An arginine of the target, a DUF1540 domain-containing protein from Actinomycetes, reaches from a loop toward both chains of an antibody Fv. Around it lie further loops and a short stretch of strand.

Target: MTDMLEMPRVSECSVTGCGYNHDGCHAFAITVGGSAARCDTFIDTTAKGGLDRVIAQVGACHRTDCTFNSELECGAPAIRVAPGKDIADCMTYEPR

Starting design: VH: DVQLQESGPSLVKPSQTLSLTCSVTGDSIDGGHWSWIRKFPGNRLEYMGYVYSDGYAYYNPSLKSRISITRDTSKNQYYLDLNSVTTEDTATYYCANYHGDYWGQGTLVTVSA VL: DIVLTQSPATLSVTPGNSVSLSCRASQSIGGMLHWYQQKSHESPRLLIKYHYRLHSGIPSRFRGRGRGTRFRLSINSVETEDFGMYFCQQNLLSSYTFGGGTKLEIK

The predicted pose of the binder on its target:
Amino acid sequence: MTDMLEMPRVSECSVTGCGYNHDGCHAFAITVGGSAARCDTFIDTTAKGGLDRVIAQVGACHRTDCTFNSELECGAPAIRVAPGKDIADCMTYEPR
Amino acid sequence: DVQLQESGPSLVKPSQTLSLTCSVTGDSIDGGHWSWIRKFPGNRLEYMGYVYSDGYAYYNPSLKSRISITRDTSKNQYYLDLNSVTTEDTATYYCANYHGDYWGQGTLVTVSA
Amino acid sequence: DIVLTQSPATLSVTPGNSVSLSCRASQSIGGMLHWYQQKSHESPRLLIKYHYRLHSGIPSRFRGRGRGTRFRLSINSVETEDFGMYFCQQNLLSSYTFGGGTKLEIK
Repeated sequence: MTDMLEMPRVSECSVTGCGYNHDGCHAFAITVGGSAARCDTFIDTTAKGGLDRVIAQVGACHRTDCTFNSELECGAPAIRVAPGKDIADCMTYEPR
Repeated sequence: DVQLQESGPSLVKPSQTLSLTCSVTGDSIDGGHWSWIRKFPGNRLEYMGYVYSDGYAYYNPSLKSRISITRDTSKNQYYLDLNSVTTEDTATYYCANYHGDYWGQGTLVTVSA
Repeated sequence: DIVLTQSPATLSVTPGNSVSLSCRASQSIGGMLHWYQQKSHESPRLLIKYHYRLHSGIPSRFRGRGRGTRFRLSINSVETEDFGMYFCQQNLLSSYTFGGGTKLEIK
């Protein structure tokens, strides 16, 4: 009997300038960090990239002050990324 | 202790624009996301949209052609404009922060000829 | 749109008894489900966020359970102050939706 963890997905990204965003975030995984829970995987480019069959997971989170942060990973059910203080911010971020 | 308060007319005629103000005290609206929600007679709630302090806004697709949500960070206020109203827009309108932690008291707006 | 269906529409209960309210989503929303209470002439009040997390200041008699498409709000030993409307709400996408509500009323 083996339990496999599933990481939270990026259920929606509203940052249209990100090169990974075309009908959702097509990076394999993102890292959340920055001063305001920034999507550190954001890349400002007009050419769209990523993996066609993937909607990103949250691979790491550096915001240890977030109530969802556990061992530098995200414990939220999902996150949304939207325009915010750092251009592309985690909207699920919740400071303790 | 963040507080939100709606203000604006309680009666609007059909085809006019409904305009409401949310005044926020106890915190700055800068750096946050701020919402409008309405409750129809019969207790149905509808999320209308939000604005971020740089002007980015999300609008419910059912309202997208008629709605505008804006802000003025220097006054610590944000605004709802709903164009071309009908009697079906009669509702109690609430302002709230994005996460739903803080709500205004609500203001009843009646659309009647 | 993600449709949230609440049942029952009305639930009559004698204070001191326990109740359970249901919310069903038209597609999986994982744990992105929140519960609000609204009493007559008041603003909505956040009770439970992210399917099980009790919001600050909410009594422990309120409990949320569920994941995916089926969610429940339980109230142990209902108090007279608990009567009113209860709404579920999803935020998986920016197009937030609310359930139609359950009215909790005195039997």

HC and LC mark the antibody's heavy and light chain residues, numbered sequentially along each chain; unmarked numbered residues are the target's. Structures and binding changes alike come from a prediction model's assessment of each interface, with nothing measured. Each variant is built on the running best and compared with it.

## Variant 1

What does LC Ser94 to Thr do in CDR-L3?

Result: It is expected to hurt badly. The serine hydrogen-bonds to Glu12 and Arg80, and its backbone also bonds to Glu12. With threonine, no reliable complex emerges. Since the hydroxyl remains, branching next to the backbone may be the trouble.

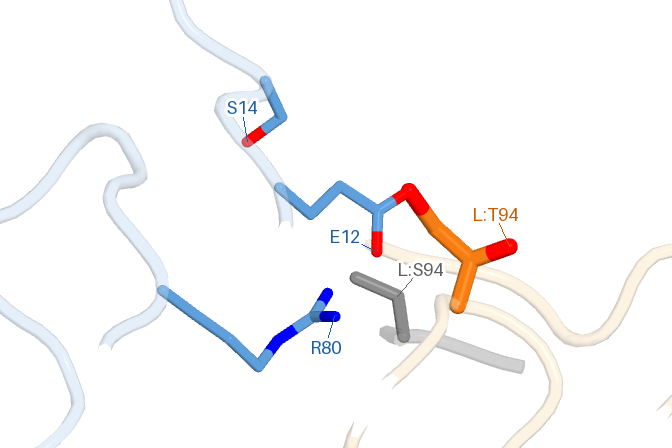
LC Ser94 to Thr near Glu12, Ser14 and Arg80, with the old side chain gray, the new one orange and target residues blue. Dashes in these pictures mark polar contacts in a single prediction; the text counts only contacts that most of the models share.

## Variant 2

How does LC Leu93 to Lys, in CDR-L3, fare?

Result: The calculation favors it, and it becomes the running best. Both side chains only graze Ser11, Glu12 and Arg80, so direct contacts do not explain the gain. A positive charge near Glu12 may contribute.

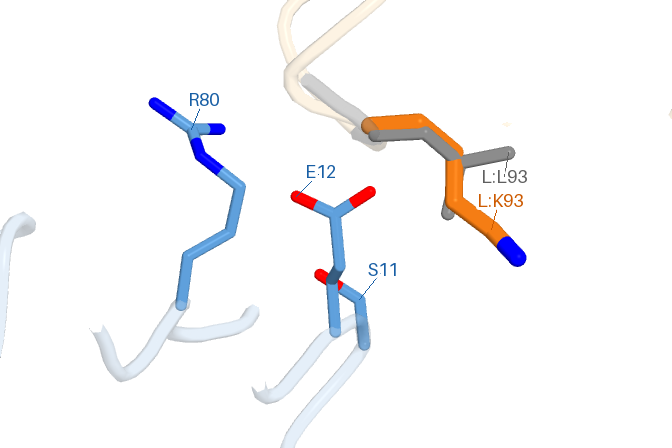
LC Leu93 to Lys beside Ser11, Glu12 and Arg80.

## Variant 3

What follows from LC Gly31 to Val in CDR-L1?

Result: It is strongly disfavored by the calculation. The glycine just brushes Pro77, and with valine the model cannot place the antibody reliably. There may be little room for a side chain, or the loop may need glycine's backbone freedom.

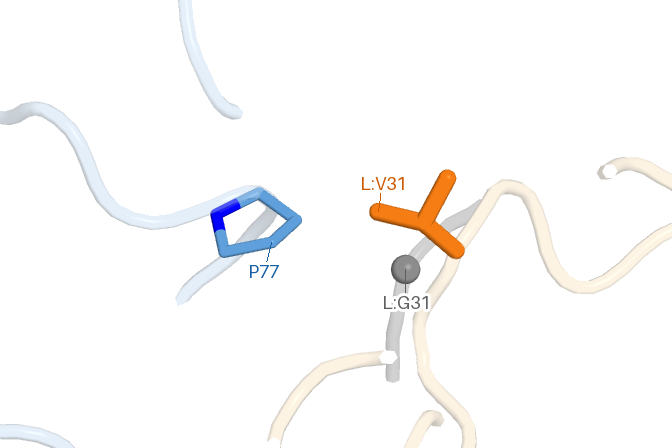
LC Gly31 to Val next to Pro77.

## Variant 4

What happens with HC Tyr98 to Phe, LC Gly31 to Lys and LC Met32 to Glu?

Result: Together they are expected to hurt greatly, leaving the binding mode uncertain. HC Tyr98, in CDR-H3, hydrogen-bonds to Arg80 and rests on Met91; phenylalanine lacks its hydroxyl. Glutamate puts a charge where LC Met32 meets nonpolar Pro77 and Ala78, and the glycine is lost again. Any of these could be responsible.

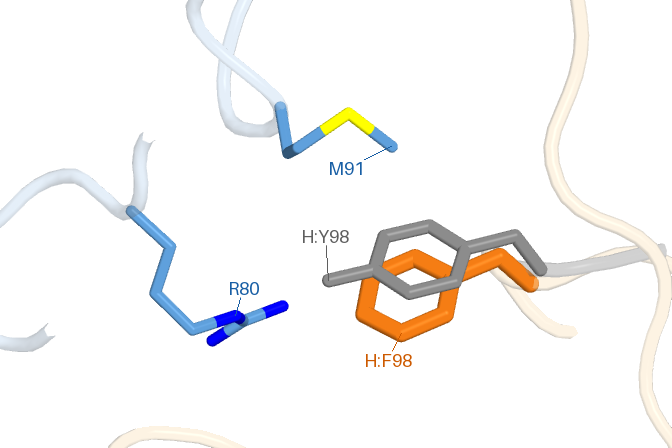
HC Tyr98 to Phe, laid onto the earlier pose, with Arg80 and Met91.

## Variant 5

How does LC Leu92 to Phe affect CDR-L3?

Result: It is expected to make little difference and is not kept. Phenylalanine preserves the backbone hydrogen bond and packing at Ser11 while also reaching Ala78. Elsewhere, LC Tyr96 gains a bond to Glu12 and HC Tyr56 loses one to Ser14, perhaps an even trade.

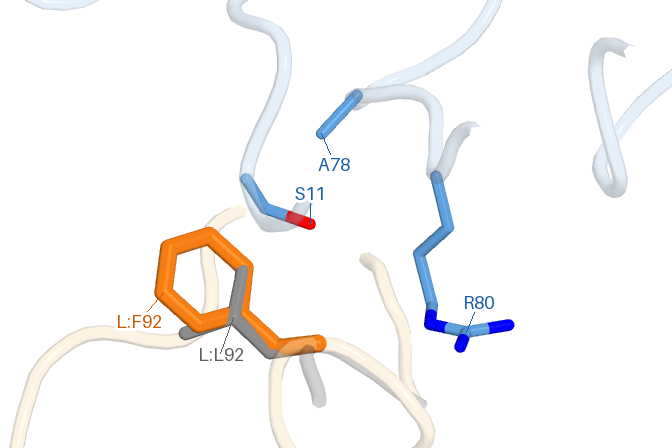
LC Leu92 to Phe among Ser11, Ala78 and Arg80.

## Variant 6

What of HC Tyr98 to His, LC Gly31 to Asp and LC Asn91 to Phe?

Result: The calculation strongly disfavors the set and finds no dependable arrangement. Histidine may be too short to reach Arg80 as tyrosine does. LC Asn91 bonds to Arg80 through its backbone, which a bulky ring might displace. Losing the glycine could also suffice.

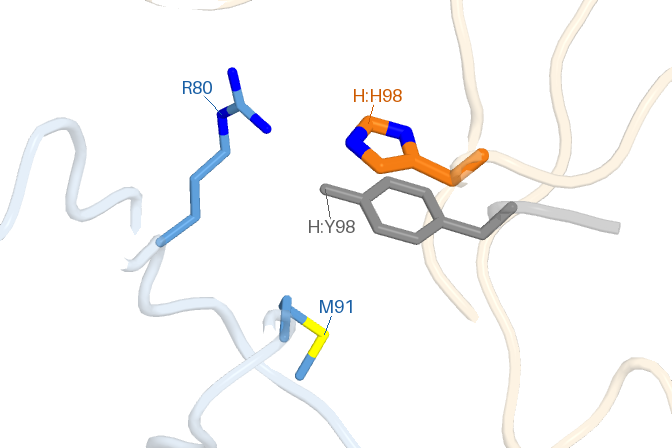
HC Tyr98 to His near Arg80 and Met91.

## Variant 7

How do HC Tyr98 to Asp, LC Leu92 to Phe and LC Tyr96 to Leu fare?

Result: They are expected to hurt. Both tyrosines hydrogen-bond to Arg80, whereas the aspartate, despite its complementary charge, makes no lasting contact and the leucine only skims Arg80. HC Tyr52 also loses its bond to Lys85, and HC Tyr56 its hold on Ser14 and Pro83. LC Phe92 keeps the Ser11 contacts and is neutral alone, so suspicion falls on the tyrosine substitutions.

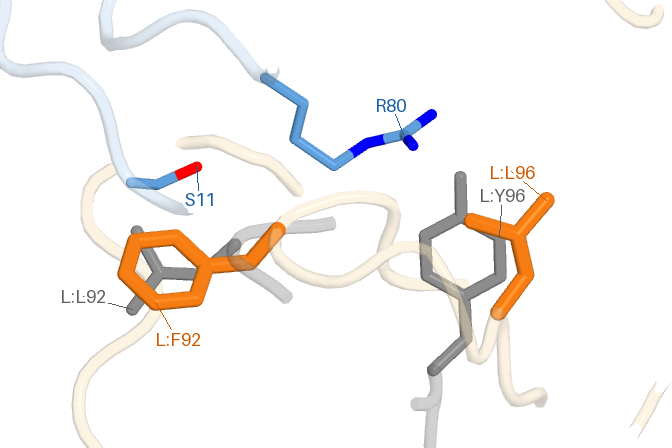
LC Leu92 to Phe and LC Tyr96 to Leu, with Ser11 and Arg80.

## Variant 8

What comes of LC Lys49 to Pro, LC Arg53 to Lys and LC Asn91 to Leu?

Result: This set is heavily disfavored, with no trustworthy complex predicted. Proline removes the salt bridge from framework LC Lys49 to Glu94 and may distort the backbone. LC Arg53, in CDR-L2, hydrogen-bonds to Thr67 and lies against Phe68, which lysine may imitate poorly without the flat guanidinium group. Leucine might disturb the backbone bond to Arg80. These effects cannot be separated.

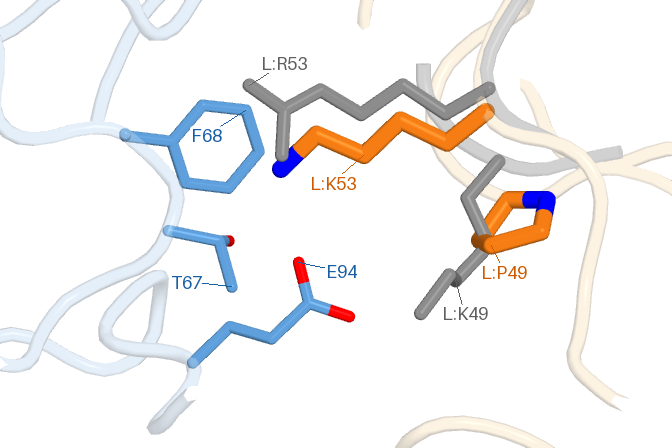
LC Arg53 to Lys and LC Lys49 to Pro, laid onto the earlier pose, with Thr67, Phe68 and Glu94.

## Variant 9

What is the effect of LC Met32 to Ile, LC Tyr50 to Phe and LC Arg53 to Leu?

Result: They are expected to hurt severely, and the docking becomes uncertain. The originals cover Pro77, Ala78, Phe68 and Thr92, yet more hydrophobic replacements do not preserve the fit. Leucine cannot make arginine's bonds to Thr67, though branched isoleucine or the missing tyrosine hydroxyl could also matter.

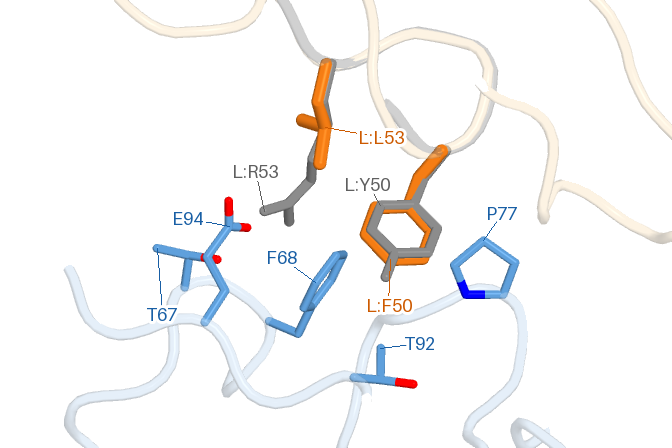
LC Tyr50 to Phe and LC Arg53 to Leu, laid onto the earlier pose, with Thr67, Phe68, Pro77, Thr92 and Glu94.

## Variant 10

What does HC His33 to Tyr do in CDR-H1?

Result: The calculation disfavors it. Like histidine, tyrosine bonds to the Pro83 backbone and leans on Met91. HC Tyr50 and HC His99 even gain contacts around Met91 and Thr92, so the contacts leave the decline unexplained.

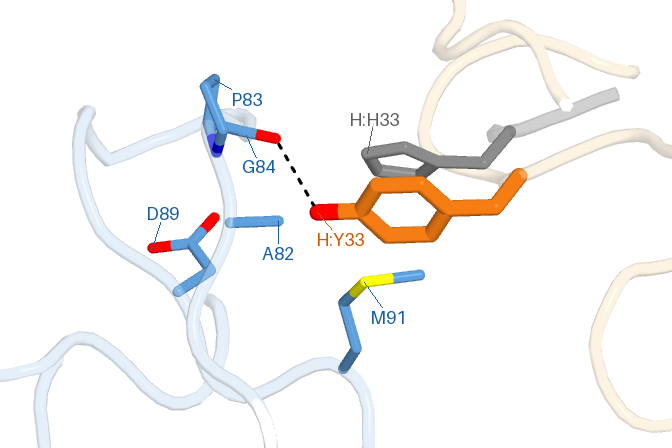
HC His33 to Tyr near Ala82, Pro83, Gly84 and Met91.

## Variant 11

How do LC Gly30 to Asp, LC Leu92 to Phe and LC Ser94 to Gln fare?

Result: They are expected to help, and all three enter the running best. Aspartate forms a salt bridge with Arg9 where glycine had no stable contact. Phenylalanine keeps the Ser11 contacts, and glutamine keeps the backbone bond to Glu12. The serine's side-chain bond to Glu12 disappears, while LC Tyr96 gains one. The salt bridge plausibly outweighs contacts lost at Ser14, Thr67 and Pro77, but no variant isolates it.

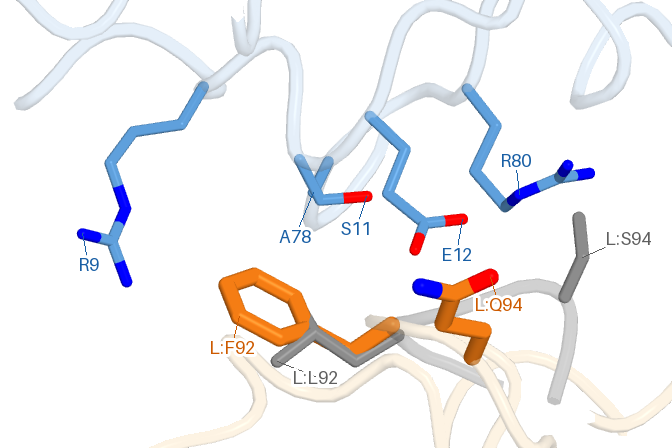
LC Leu92 to Phe and LC Ser94 to Gln, with Arg9, Ser11, Glu12, Ala78 and Arg80.

## Variant 12

What follows from HC Tyr98 to Trp, LC Tyr50 to Arg and LC Tyr96 to Phe?

Result: The calculation sharply disfavors them and settles on no clear complex. The hydroxyls of HC Tyr98 and LC Tyr96, both partners of Arg80, are gone. Arginine also brings charge to where the LC Tyr50 ring meets Phe68, Pro77 and Thr92. No single cause can be assigned.

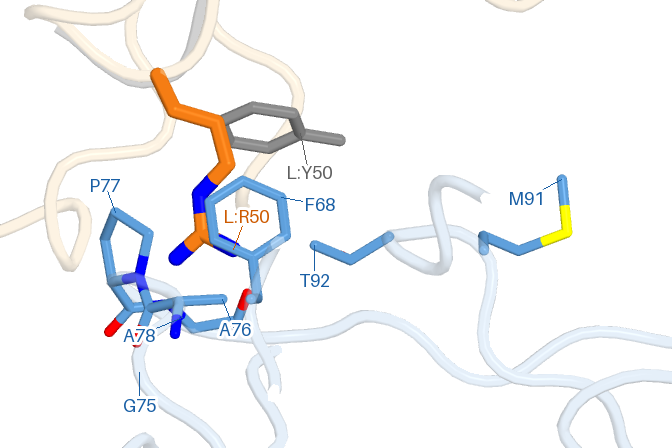
LC Tyr50 to Arg, laid onto the earlier pose, with Phe68, Pro77, Ala78 and Thr92.

## Variant 13

How does HC Ser53 to Tyr affect CDR-H2?

Result: It is expected to hurt. Serine has no persistent target contact, and tyrosine merely grazes Lys85. The ring adds bulk for little return, though the contacts show no clear reason for a penalty.

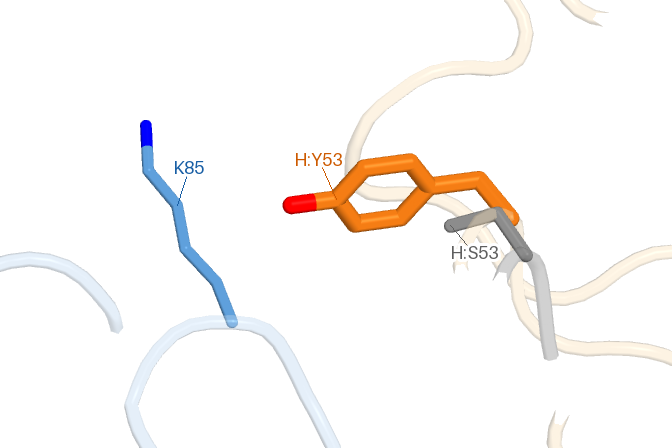
HC Ser53 to Tyr beside Lys85.

## Variant 14

What of HC Tyr52 to Met, LC Gly31 to Ala and LC Tyr96 to Ile?

Result: The trio is strongly disfavored, and its placement is unreliable. HC Tyr52, in CDR-H2, lies along Gly84 and Lys85 and bonds to the Lys85 backbone; methionine has neither ring nor hydroxyl. Isoleucine cannot bond to Glu12 or Arg80 as LC Tyr96 does. Even alanine may be too much at LC position 31, but the blame is unresolved.

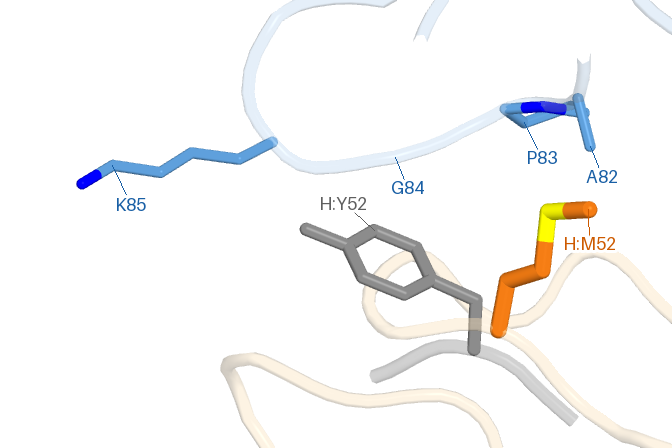
HC Tyr52 to Met, laid onto the earlier pose, with Pro83, Gly84 and Lys85.

## Variant 15

What does HC His99 to Lys do in CDR-H3?

Result: It is favored by the calculation and joins the running best. Histidine brushes Met91 and Tyr93, and lysine only Tyr93. The benefit may be indirect: HC Tyr52 settles against Pro83, LC Lys49 against Glu94, and LC Arg53 regains its bond to the Thr67 backbone.

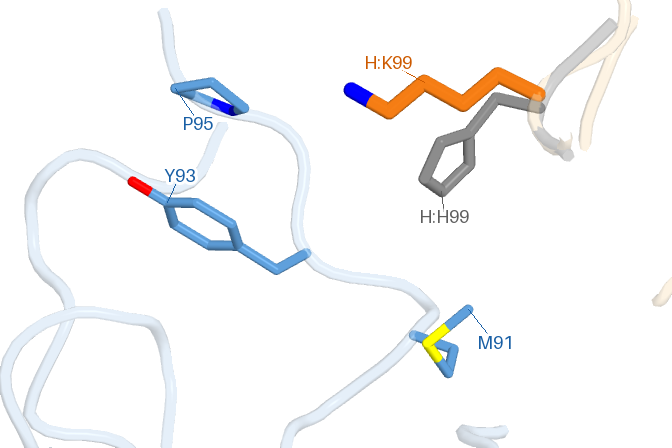
HC His99 to Lys near Met91, Tyr93 and Pro95.

## Variant 16

How does HC Ser53 to Tyr fare with HC Lys99 in place?

Result: Again it is expected to hurt. Neither residue holds a contact with the target, so any cost may arise within the antibody loop.

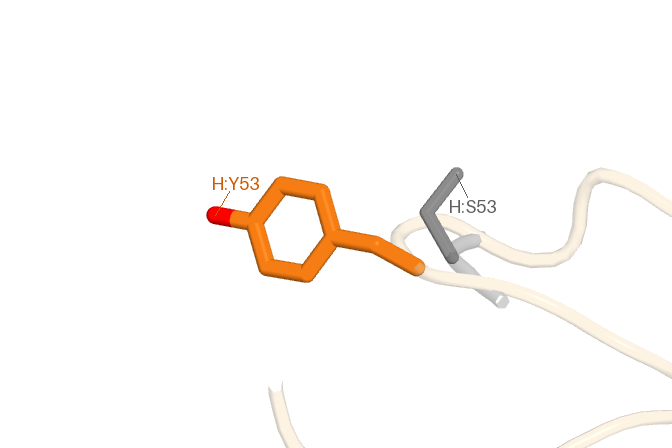
HC Ser53 to Tyr, with no target residue close enough to draw.

## Variant 17

What happens with HC Tyr52 to Gln?

Result: It is expected to hurt considerably. Glutamine bonds to Ser14 but gives up tyrosine's packing against Pro83 and Gly84 and its bond to the Lys85 backbone. HC Ser53 picks up bonds to this stretch, while HC Tyr56 loses Pro83 and LC Phe92 its bond to Ser11. The ring probably helps seat the whole interface.

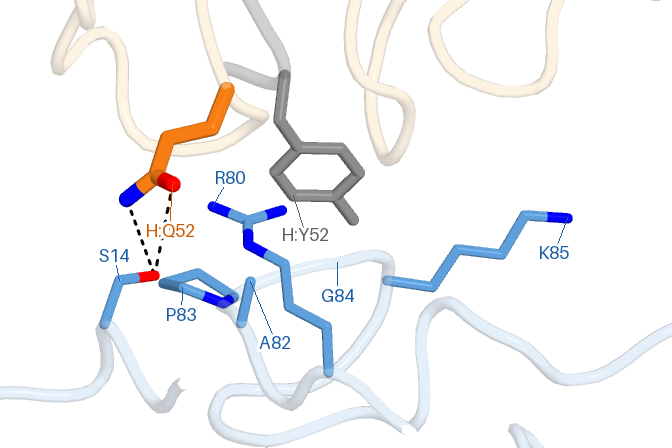
HC Tyr52 to Gln with Ser14, Pro83, Gly84 and Lys85.

## Variant 18

What comes of LC Tyr96 to Thr in CDR-L3?

Result: The calculation is about indifferent, and the running best stands. Threonine loses tyrosine's contacts with Glu12 and Arg80, but new bonds from LC Lys93 to the Ser11 backbone and LC Gln94 to Ser14 may compensate. This suggests that the other substitutions matter more in variants 7, 12 and 14.

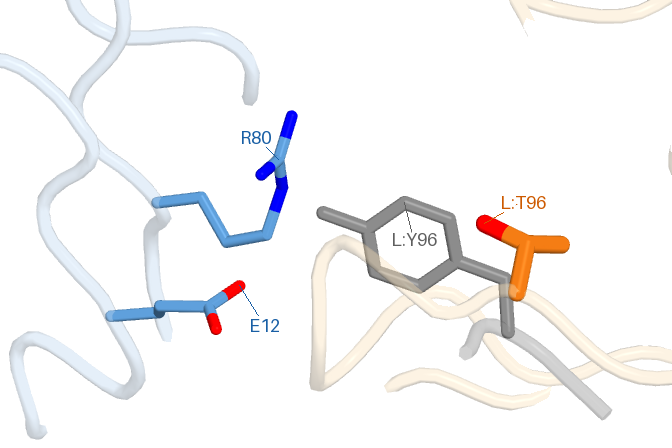
LC Tyr96 to Thr near Glu12 and Arg80.

## The best design

Variant 15 is the overall best, carrying HC His99 to Lys, LC Gly30 to Asp, LC Leu92 to Phe, LC Leu93 to Lys and LC Ser94 to Gln. The calculation greatly favors it over the start, with moderate confidence in its interface.

Final design: VH: DVQLQESGPSLVKPSQTLSLTCSVTGDSIDGGHWSWIRKFPGNRLEYMGYVYSDGYAYYNPSLKSRISITRDTSKNQYYLDLNSVTTEDTATYYCANYKGDYWGQGTLVTVSA VL: DIVLTQSPATLSVTPGNSVSLSCRASQSIDGMLHWYQQKSHESPRLLIKYHYRLHSGIPSRFRGRGRGTRFRLSINSVETEDFGMYFCQQNFKQSYTFGGGTKLEIK

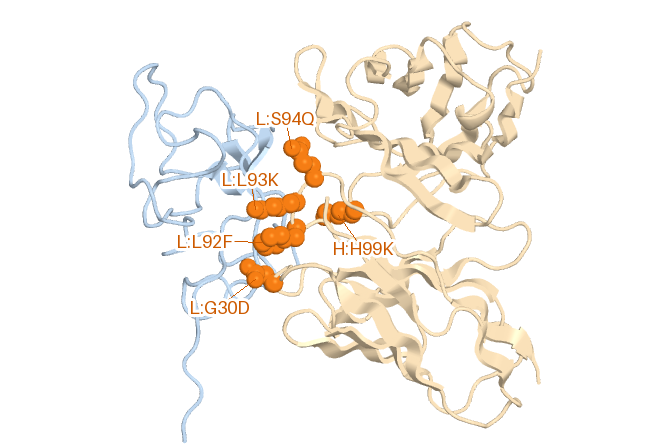
The final complex, with the target pale blue, the antibody pale orange and side chains that differ from the start as orange spheres.

## What this target wants

The predictions favor tyrosine at HC 52, with its ring against Pro83 and Gly84 and a bond to the Lys85 backbone, and histidine at HC 33 beside Pro83 and Met91. They also support keeping HC Tyr98 at Arg80 and Met91, LC Met32 and LC Tyr50 on the nonpolar patch of Phe68, Pro77 and Ala78, and positive LC Lys49 and LC Arg53 facing Glu94, although these five are only ever changed in combinations.

At the edges, the predictions favor lysine at LC 93 and HC 99, and aspartate at LC 30 facing Arg9 when accompanied by LC Phe92 and LC Gln94. The CDR-L3 backbone holds Ser11 and Glu12, with latitude for leucine or phenylalanine at LC 92 and tyrosine or threonine at LC 96. They weigh against threonine at LC 94, tyrosine at HC 33 or HC 53, and replacing HC Tyr52 or LC Gly31.